# A nanobody against extracellular matrix protein 1

The starting design is a nanobody (VHH) with no settled position on its target, extracellular matrix protein 1 from Cypriniformes, or possibly one domain of it. All structures and outcomes here are computer predictions, judged by how a model scores the interface, and none is measured.

Target sequence: MVWTSTILSILILQFISLGGGQNTDPDVLLKSSFPPAQPSLMNLNAICLHGSGRARYPASIFPPSGYAYARRAGNAVNRLEAWFSQCCNEDVARGNGEILCCAKQAWEAALSQFCTEEFSTMTMPHECCERRGEDRWNCFTTQAPNPYYKSLPGNLAPVVPADRIFTWDPNTC

Starting nanobody: DVQLQASGGGSVQAGGSLRLSCVASQNVSLFLSVGWYRQVPGSQRERVALIKDDKITYAGSVEGRFTISRDNAKNSIYLQMNNLKPEDSAVYYCRAREGLIYWGQGTQVTVSS

Co-folded model of the target and the binder:
């Protein structure tokens, strides 16, 4: 009995090591989410209604090294989704124009922070970050894989708090 | 597009009761939140009662006197207003939220001394 229990424990540990873990391909993790789409009246309902069904990228799903780009892109998604939750809060805005304005500023803030982080590395930055003004925003918008902010079927995203404070200016609406 | 039809306003004496109704053009269980707001001329709309995530909140000035409810079978949202006071006089609006916000037309409530 003791010998068979020891063998089973070894096999279980080997199977868990081979079949499990946090070694997910960064391209697969980000394929459906990055870059995030520009908020518009066409997608604002989904932004506010389906946020819990869209992907999040907590630090725990990445290996310790070798995925710096994927981490930065995932962090931009995490920030934006947290800030969308802020914009969609019942106490923040009185009407859909204010929600949209907040969401647009959140989107620009999340991508601006991403580009700041891209320029702070030794690798080539994301191509859209090398553009300026509206050309930058159009570049990100045309590359967005989920323009209507659809949720993943059966997905319930983990809560990932924003690692940056976000405020928005209602006077520039 | 979601449409909301509010009704049930009127004039009552202080201490009286009214029941406001709001009928939605779609299933009210699909909204993230439903609520009642009121507005006095020259002021911003203020929240009176809200149902969100099956939790109910009230403005402090109406707590204990007003009750919000919804009836999914009738696609309706209600505000039962008891022990009415002159300061409750306002135009009352129902609101529903999916992600977007939808407003009903106002219904006048007038409470006389």
């Amino acid at each position: 009995m003791v010998w068979t229990s020891t063998i089973l424990s070894i096999l279980i540990l080997q199977f868990i090591s081979l079949g499990g873990g946090q070694n997910t391909d960064p391209d697969v993790l980000l394929k459906s989410s990055f870059p995030p789409a520009q908020p518009s009246l066409m997608n604002l309902n989904a932004i506010c209604l389906h946020g819990s069904g869209r992907a999040r990228y907590p630090a725990s799903i990445f290996p310790p090294s070798g995925y710096a780009y994927a981490r930065r892109a995932g962090n931009a998604v995490n920030r934006l989704e947290a800030w969308f939750s802020q914009c969609c809060n019942e106490d923040v805005a009185r009407g859909n124009g204010e929600i949209l304005c907040c969401a647009k500023q959140a989107w620009e803030a999340a991508l601006s922070q991403f580009c700041t982080e891209e320029f702070s590395t030794m690798t080539m930055p994301h191509e859209c970050c090398e553009r300026r003004g509206e050309d930058r925003w159009n570049c990100f918008t045309t590359q967005a894989p989920n323009p209507y902010y659809k949720s993943l079927p059966g997905n319930l995203a983990p809560v990932v708090p924003a690692d940056r404070i976000f405020t928005w200016d209602p006077n520039t609406c | 597009d979601v449409q909301l039809q509010a009704s049930g306003g009127g004039s009552v004496q202080a201490g009286g009761s009214l029941r406001l109704s709001c009928v939605a053009s779609q299933n009210v269980s699909l909204f993230l939140s439903v609520g009642w707001y009121r507005q006095v001329p020259g002021s911003q709309r203020e929240r009176v009662a809200l149902i969100k995530d099956d939790k109910i909140t009230y403005a402090g000035s109406v707590e204990g006197r007003f009750t919000i409810s919804r009836d999914n079978a009738k696609n309706s949202i209600y505000l039962q207003m008891n022990n009415l006071k002159p300061e409750d006089s306002a135009v009352y609006y129902c609101r529903a939220r999916e992600g977007l916000i939808y407003w009903g037309q106002g219904t006048q409530v007038t409470v006389s001394s």

Residues are numbered sequentially along each chain, without an antibody numbering scheme. Every edit is to the binder, and each round is compared with the best design so far.

## CDR1 and CDR3

What does L32->Y/I101->L do, putting an aromatic ring in CDR1 and moving a side-chain branch in CDR3? The predicted effect is negative. Neither design docks reliably, so there are no contacts to explain why.

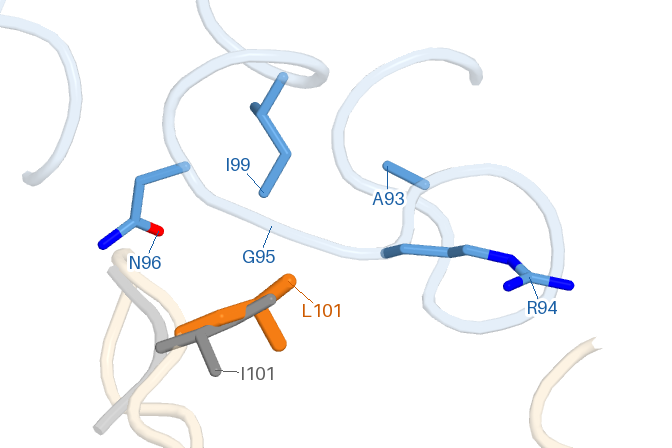
I101->L near target G95, N96 and I99, with the old side chain in gray, the new one in orange and target residues in blue. The close-ups each come from a single predicted structure, whose polar contacts are dashed; the description keeps to bonds found in a majority of the models.

How does I101->L fare alone? It is inferior by the score. Leucine is as large and oily as isoleucine, which suggests that shape matters, but no dependable pose confirms this.

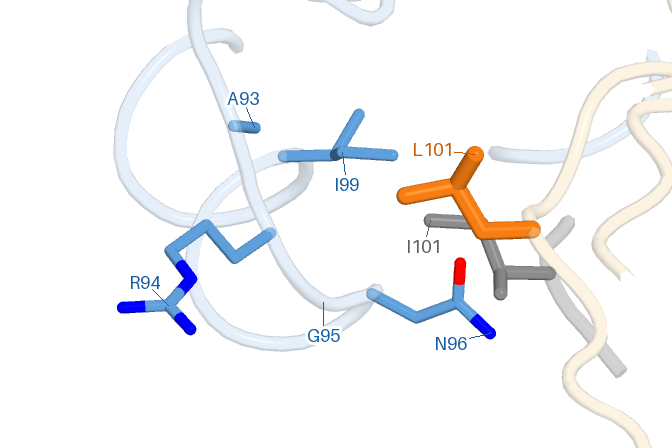
I101->L alone, with target A93, R94, G95, N96 and I99.

## CDR2 and CDR3

What about K52->R/R97->M, which keeps a positive charge in CDR2 and removes one from CDR3? The predicted effect is negative. The binder's placement stays uncertain, and neither edit can be singled out.

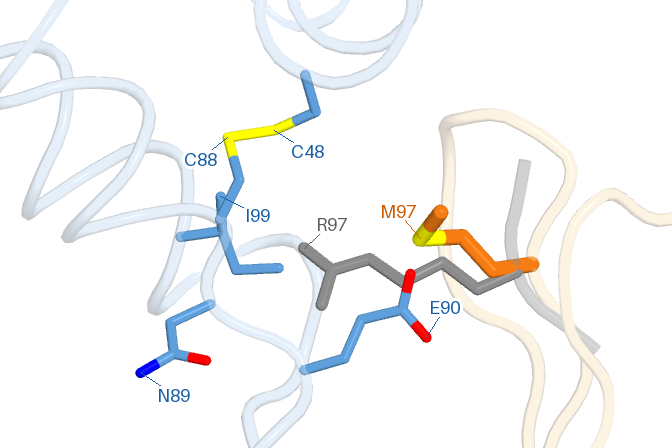
R97->M with target C48, C88, N89, E90 and I99.

Suppose both edits fall in CDR2, as in L50->D/K52->R? This pair is inferior by the score. Aspartate puts a negative charge where an oily side chain was, but without a settled pose its surroundings are unknown.

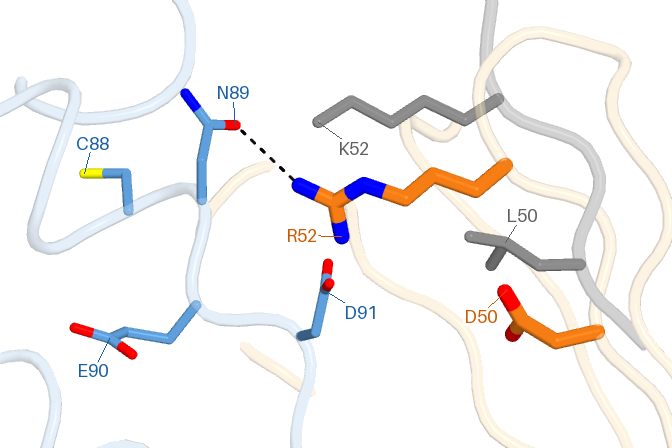
L50->D/K52->R with target C88, N89, E90 and D91.

What happens with L100->N in CDR3? The predicted effect is negative. Asparagine trades hydrophobic surface for a polar amide, and no reliable interface forms.

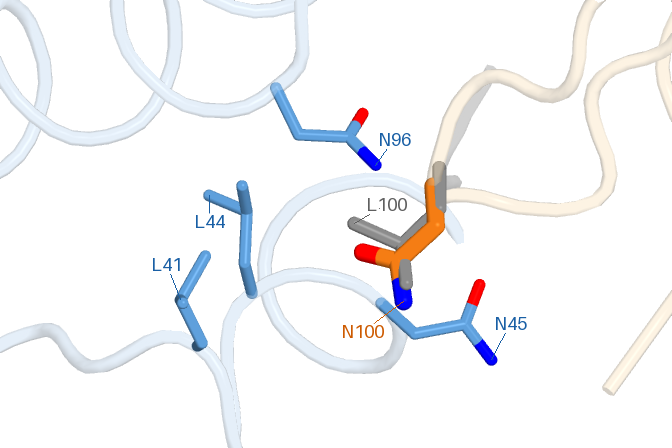
L100->N with target L41, L44, N45 and N96.

And K52->S/G99->Q, shortening a CDR2 side chain and adding one in CDR3? By the score, it is inferior. A charge and a flexible glycine go together, and the unresolved docking cannot show which matters.

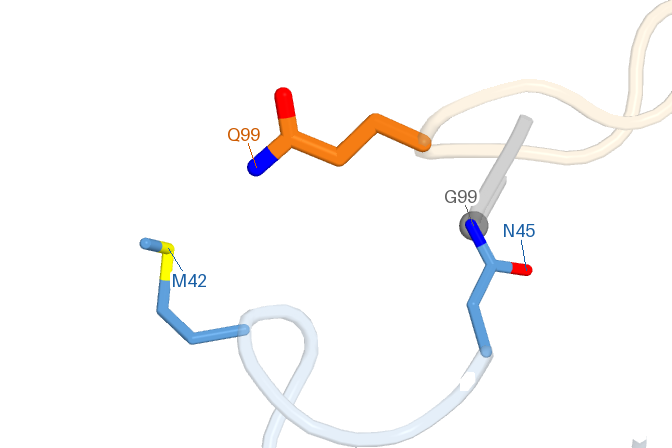
G99->Q near target M42 and N45, with the old binder laid onto the new pose.

## CDR3 and neighbouring CDR1

How does S33->N/I101->L compare, with a larger polar group in CDR1? Its predicted effect is negative, again without a clear pose. Since I101->L is unfavorable alone, this says little about asparagine.

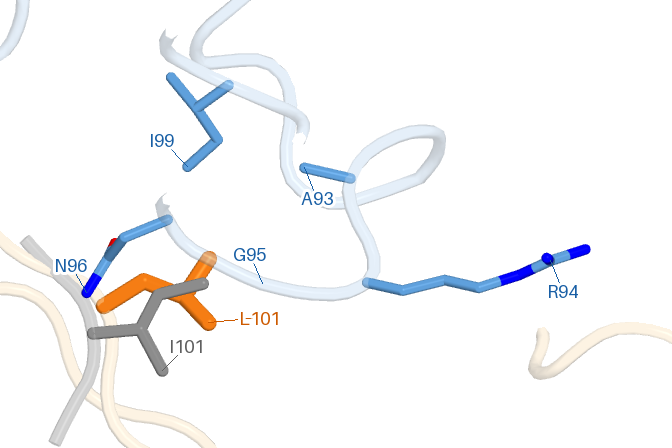
The I101->L edit of this pair, with target G95, N96 and I99.

What if L100->A trims that CDR3 side chain to a methyl group? The variant is inferior by the score. Alanine offers less surface to bury, though no trustworthy contacts support that explanation.

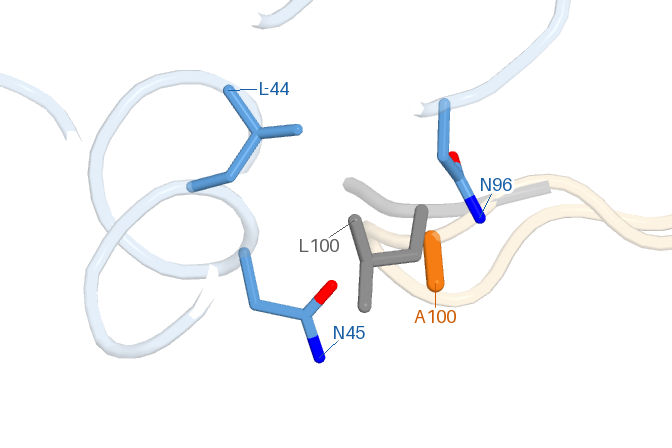
L100->A with target L44, N45 and N96.

Where does G99->R lead on its own? The predicted effect is negative. Arginine adds bulk and charge and restricts the backbone, and the binder still finds no definite site.

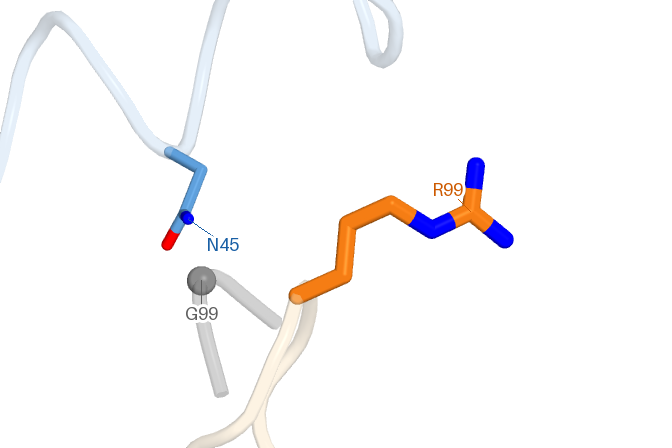
G99->R near target N45, with the old binder laid onto the new pose.

What of L32->I/I101->V, which keeps both loop positions hydrophobic? The score marks it as inferior. The edits alter branching and size, but no stable arrangement appears to explain the result.

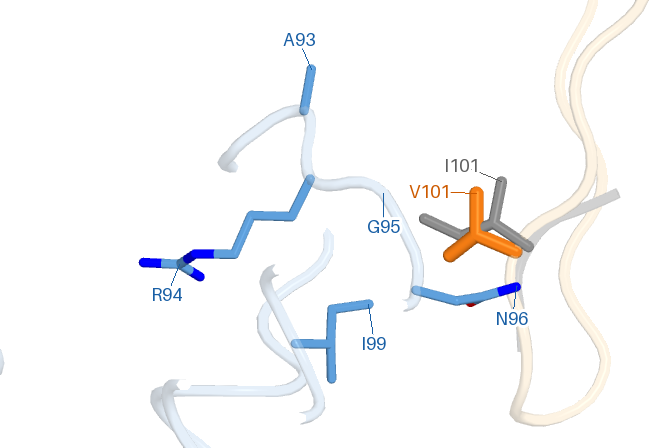
I101->V with target G95, N96 and I99.

How about S33->V/E98->R, removing a CDR1 hydroxyl and reversing a CDR3 charge? The predicted effect is negative, and the pose remains uncertain. None of the edits to this point is kept.

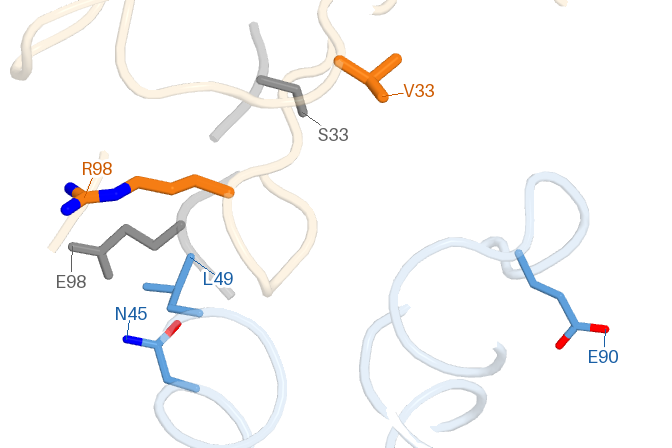
S33->V/E98->R with target N45, L49 and E90.

## Positions 98 to 102 of CDR3

What comes of L100->I/Y102->F, which shifts a branch and removes a hydroxyl? The pair is superior by the score and becomes the best design so far.

The previously unplaced binder now docks in a defined way. Its I100 rests against the target's helical residues L44, N45 and N96, with a backbone hydrogen bond to N45. Binder F102 makes no consistent contact with the target.

Isoleucine branches next to the backbone, so it may fit this surface or steady the loop in a way that leucine, asparagine and alanine do not. F102 could also shape the loop indirectly, however, so the credit belongs to the pair.

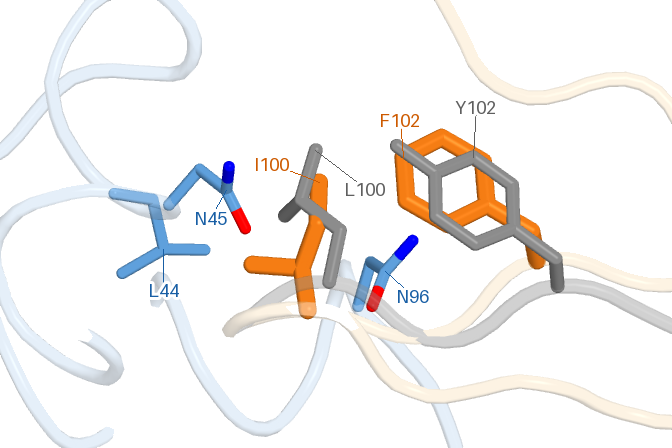
L100->I/Y102->F with target L44, N45 and N96.

From this design, what does G99->I/I100->S do? The predicted effect is strongly negative, and the pair is dropped. Beforehand, binder G99 and I100 each make a backbone hydrogen bond to target N45, and I100 supplies packing. Afterwards, the defined pose is gone.

Serine may be too small and polar to replace that packing, and a side chain at binder position 99 may crowd the backbone's approach. Glutamine and arginine there also fared poorly, consistent with a preference for glycine.

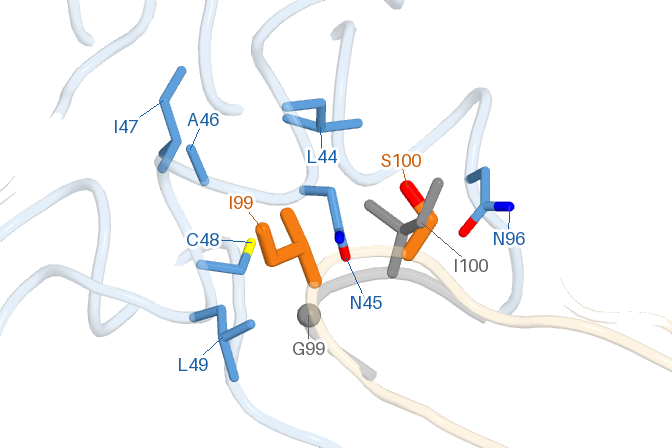
G99->I/I100->S laid onto the earlier design's pose, with target L44 through L49 and N96.

What about E98->Y, exchanging an acid for an aromatic ring? It is superior by the score and is carried forward. Binder E98 lies against target N45 and hydrogen-bonds to it, whereas Y98 leans on target L49. A ring plausibly suits that exposed leucine better than a charged side chain does.

The pose also shifts. Binder K52 and R97 gain hydrogen bonds to the backbone of target N89 and E90, respectively. Binder L32 leaves target L49, while binder S33 loses its hydrogen bond and R95 its salt bridge to target E90. The gain may therefore reflect the whole rearrangement.

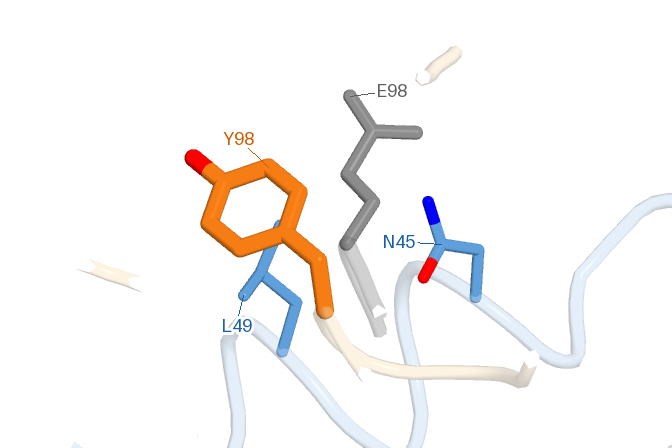
E98->Y with target N45 and L49.

## CDR2 and position 97 of CDR3

What happens when L50->R/R97->M adds an arginine to CDR2 and takes one from CDR3? The predicted effect is strongly positive, and both edits are kept.

Binder L50 has no lasting target contact, but R50 forms salt bridges with E90 and D91 in a target loop. Binder R97 hydrogen-bonds to the backbone of target C87, C88 and E90 and touches target C88 and I99. Its replacement, M97, lies against target N89 and E90.

Elsewhere, binder S33 and R95 regain their bonds to target E90, and K52 gains a salt bridge to target D91 while losing its hydrogen bond to N89. Binder R47 gives up its salt bridge to target D91, and binder I101 leaves target I99.

The likely benefit is positive charge well placed around two adjacent acids. Neither edit is tested alone, and R97->M was unfavorable alongside K52->R in the starting design, so its value may depend on context.

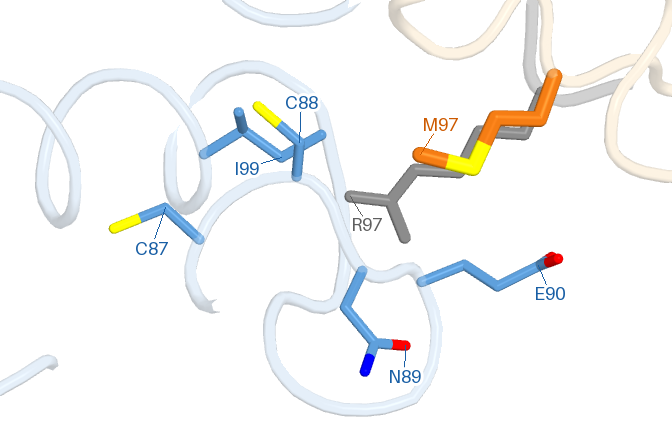
R97->M with target C87, C88, N89, E90 and I99.

## What this target wants

The best design overall carries L50->R/R97->M/E98->Y/L100->I/Y102->F. It is far superior to the start by the score, and its interface is predicted with confidence.

Final nanobody: DVQLQASGGGSVQAGGSLRLSCVASQNVSLFLSVGWYRQVPGSQRERVARIKDDKITYAGSVEGRFTISRDNAKNSIYLQMNNLKPEDSAVYYCRAMYGIIFWGQGTQVTVSS

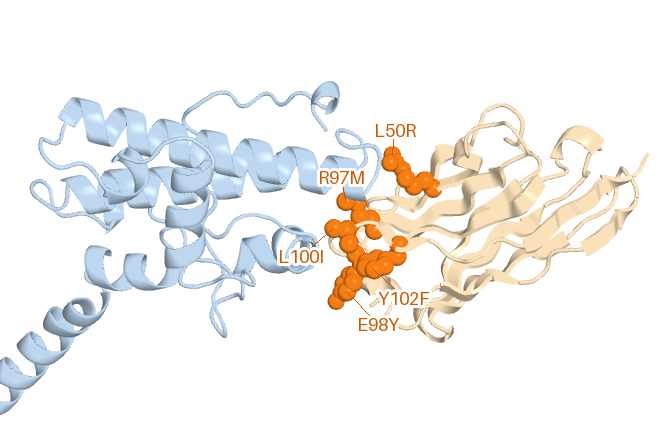
The final complex, with the target in pale blue, the binder in pale orange and side chains that differ from the start as orange spheres.

At the target's acidic loop, the predictions favor long, positively charged side chains. Binder R50 and K52 each pair with target E90 and D91, and binder R95 pairs with E90. The small hydroxyl of binder S33 also hydrogen-bonds to E90, while the flexible, neutral M97 covers target N89 and E90.

On the target's helices, they favor hydrophobic side chains and an accessible CDR3 backbone. Binder Y98 sets an aromatic ring on target L49, and I100 fits against target L44, N45, C48 and N96, with a backbone hydrogen bond to N45. Binder I101 meets target G95 and makes a backbone hydrogen bond to N96.

The predictions argue against replacing binder G99 with a bulky residue, making position 100 small or polar, or putting leucine at 101. An acid at binder position 50 also looks unpromising, probably because it would face the target's own acids, though it was tested only in a pair and without a settled pose.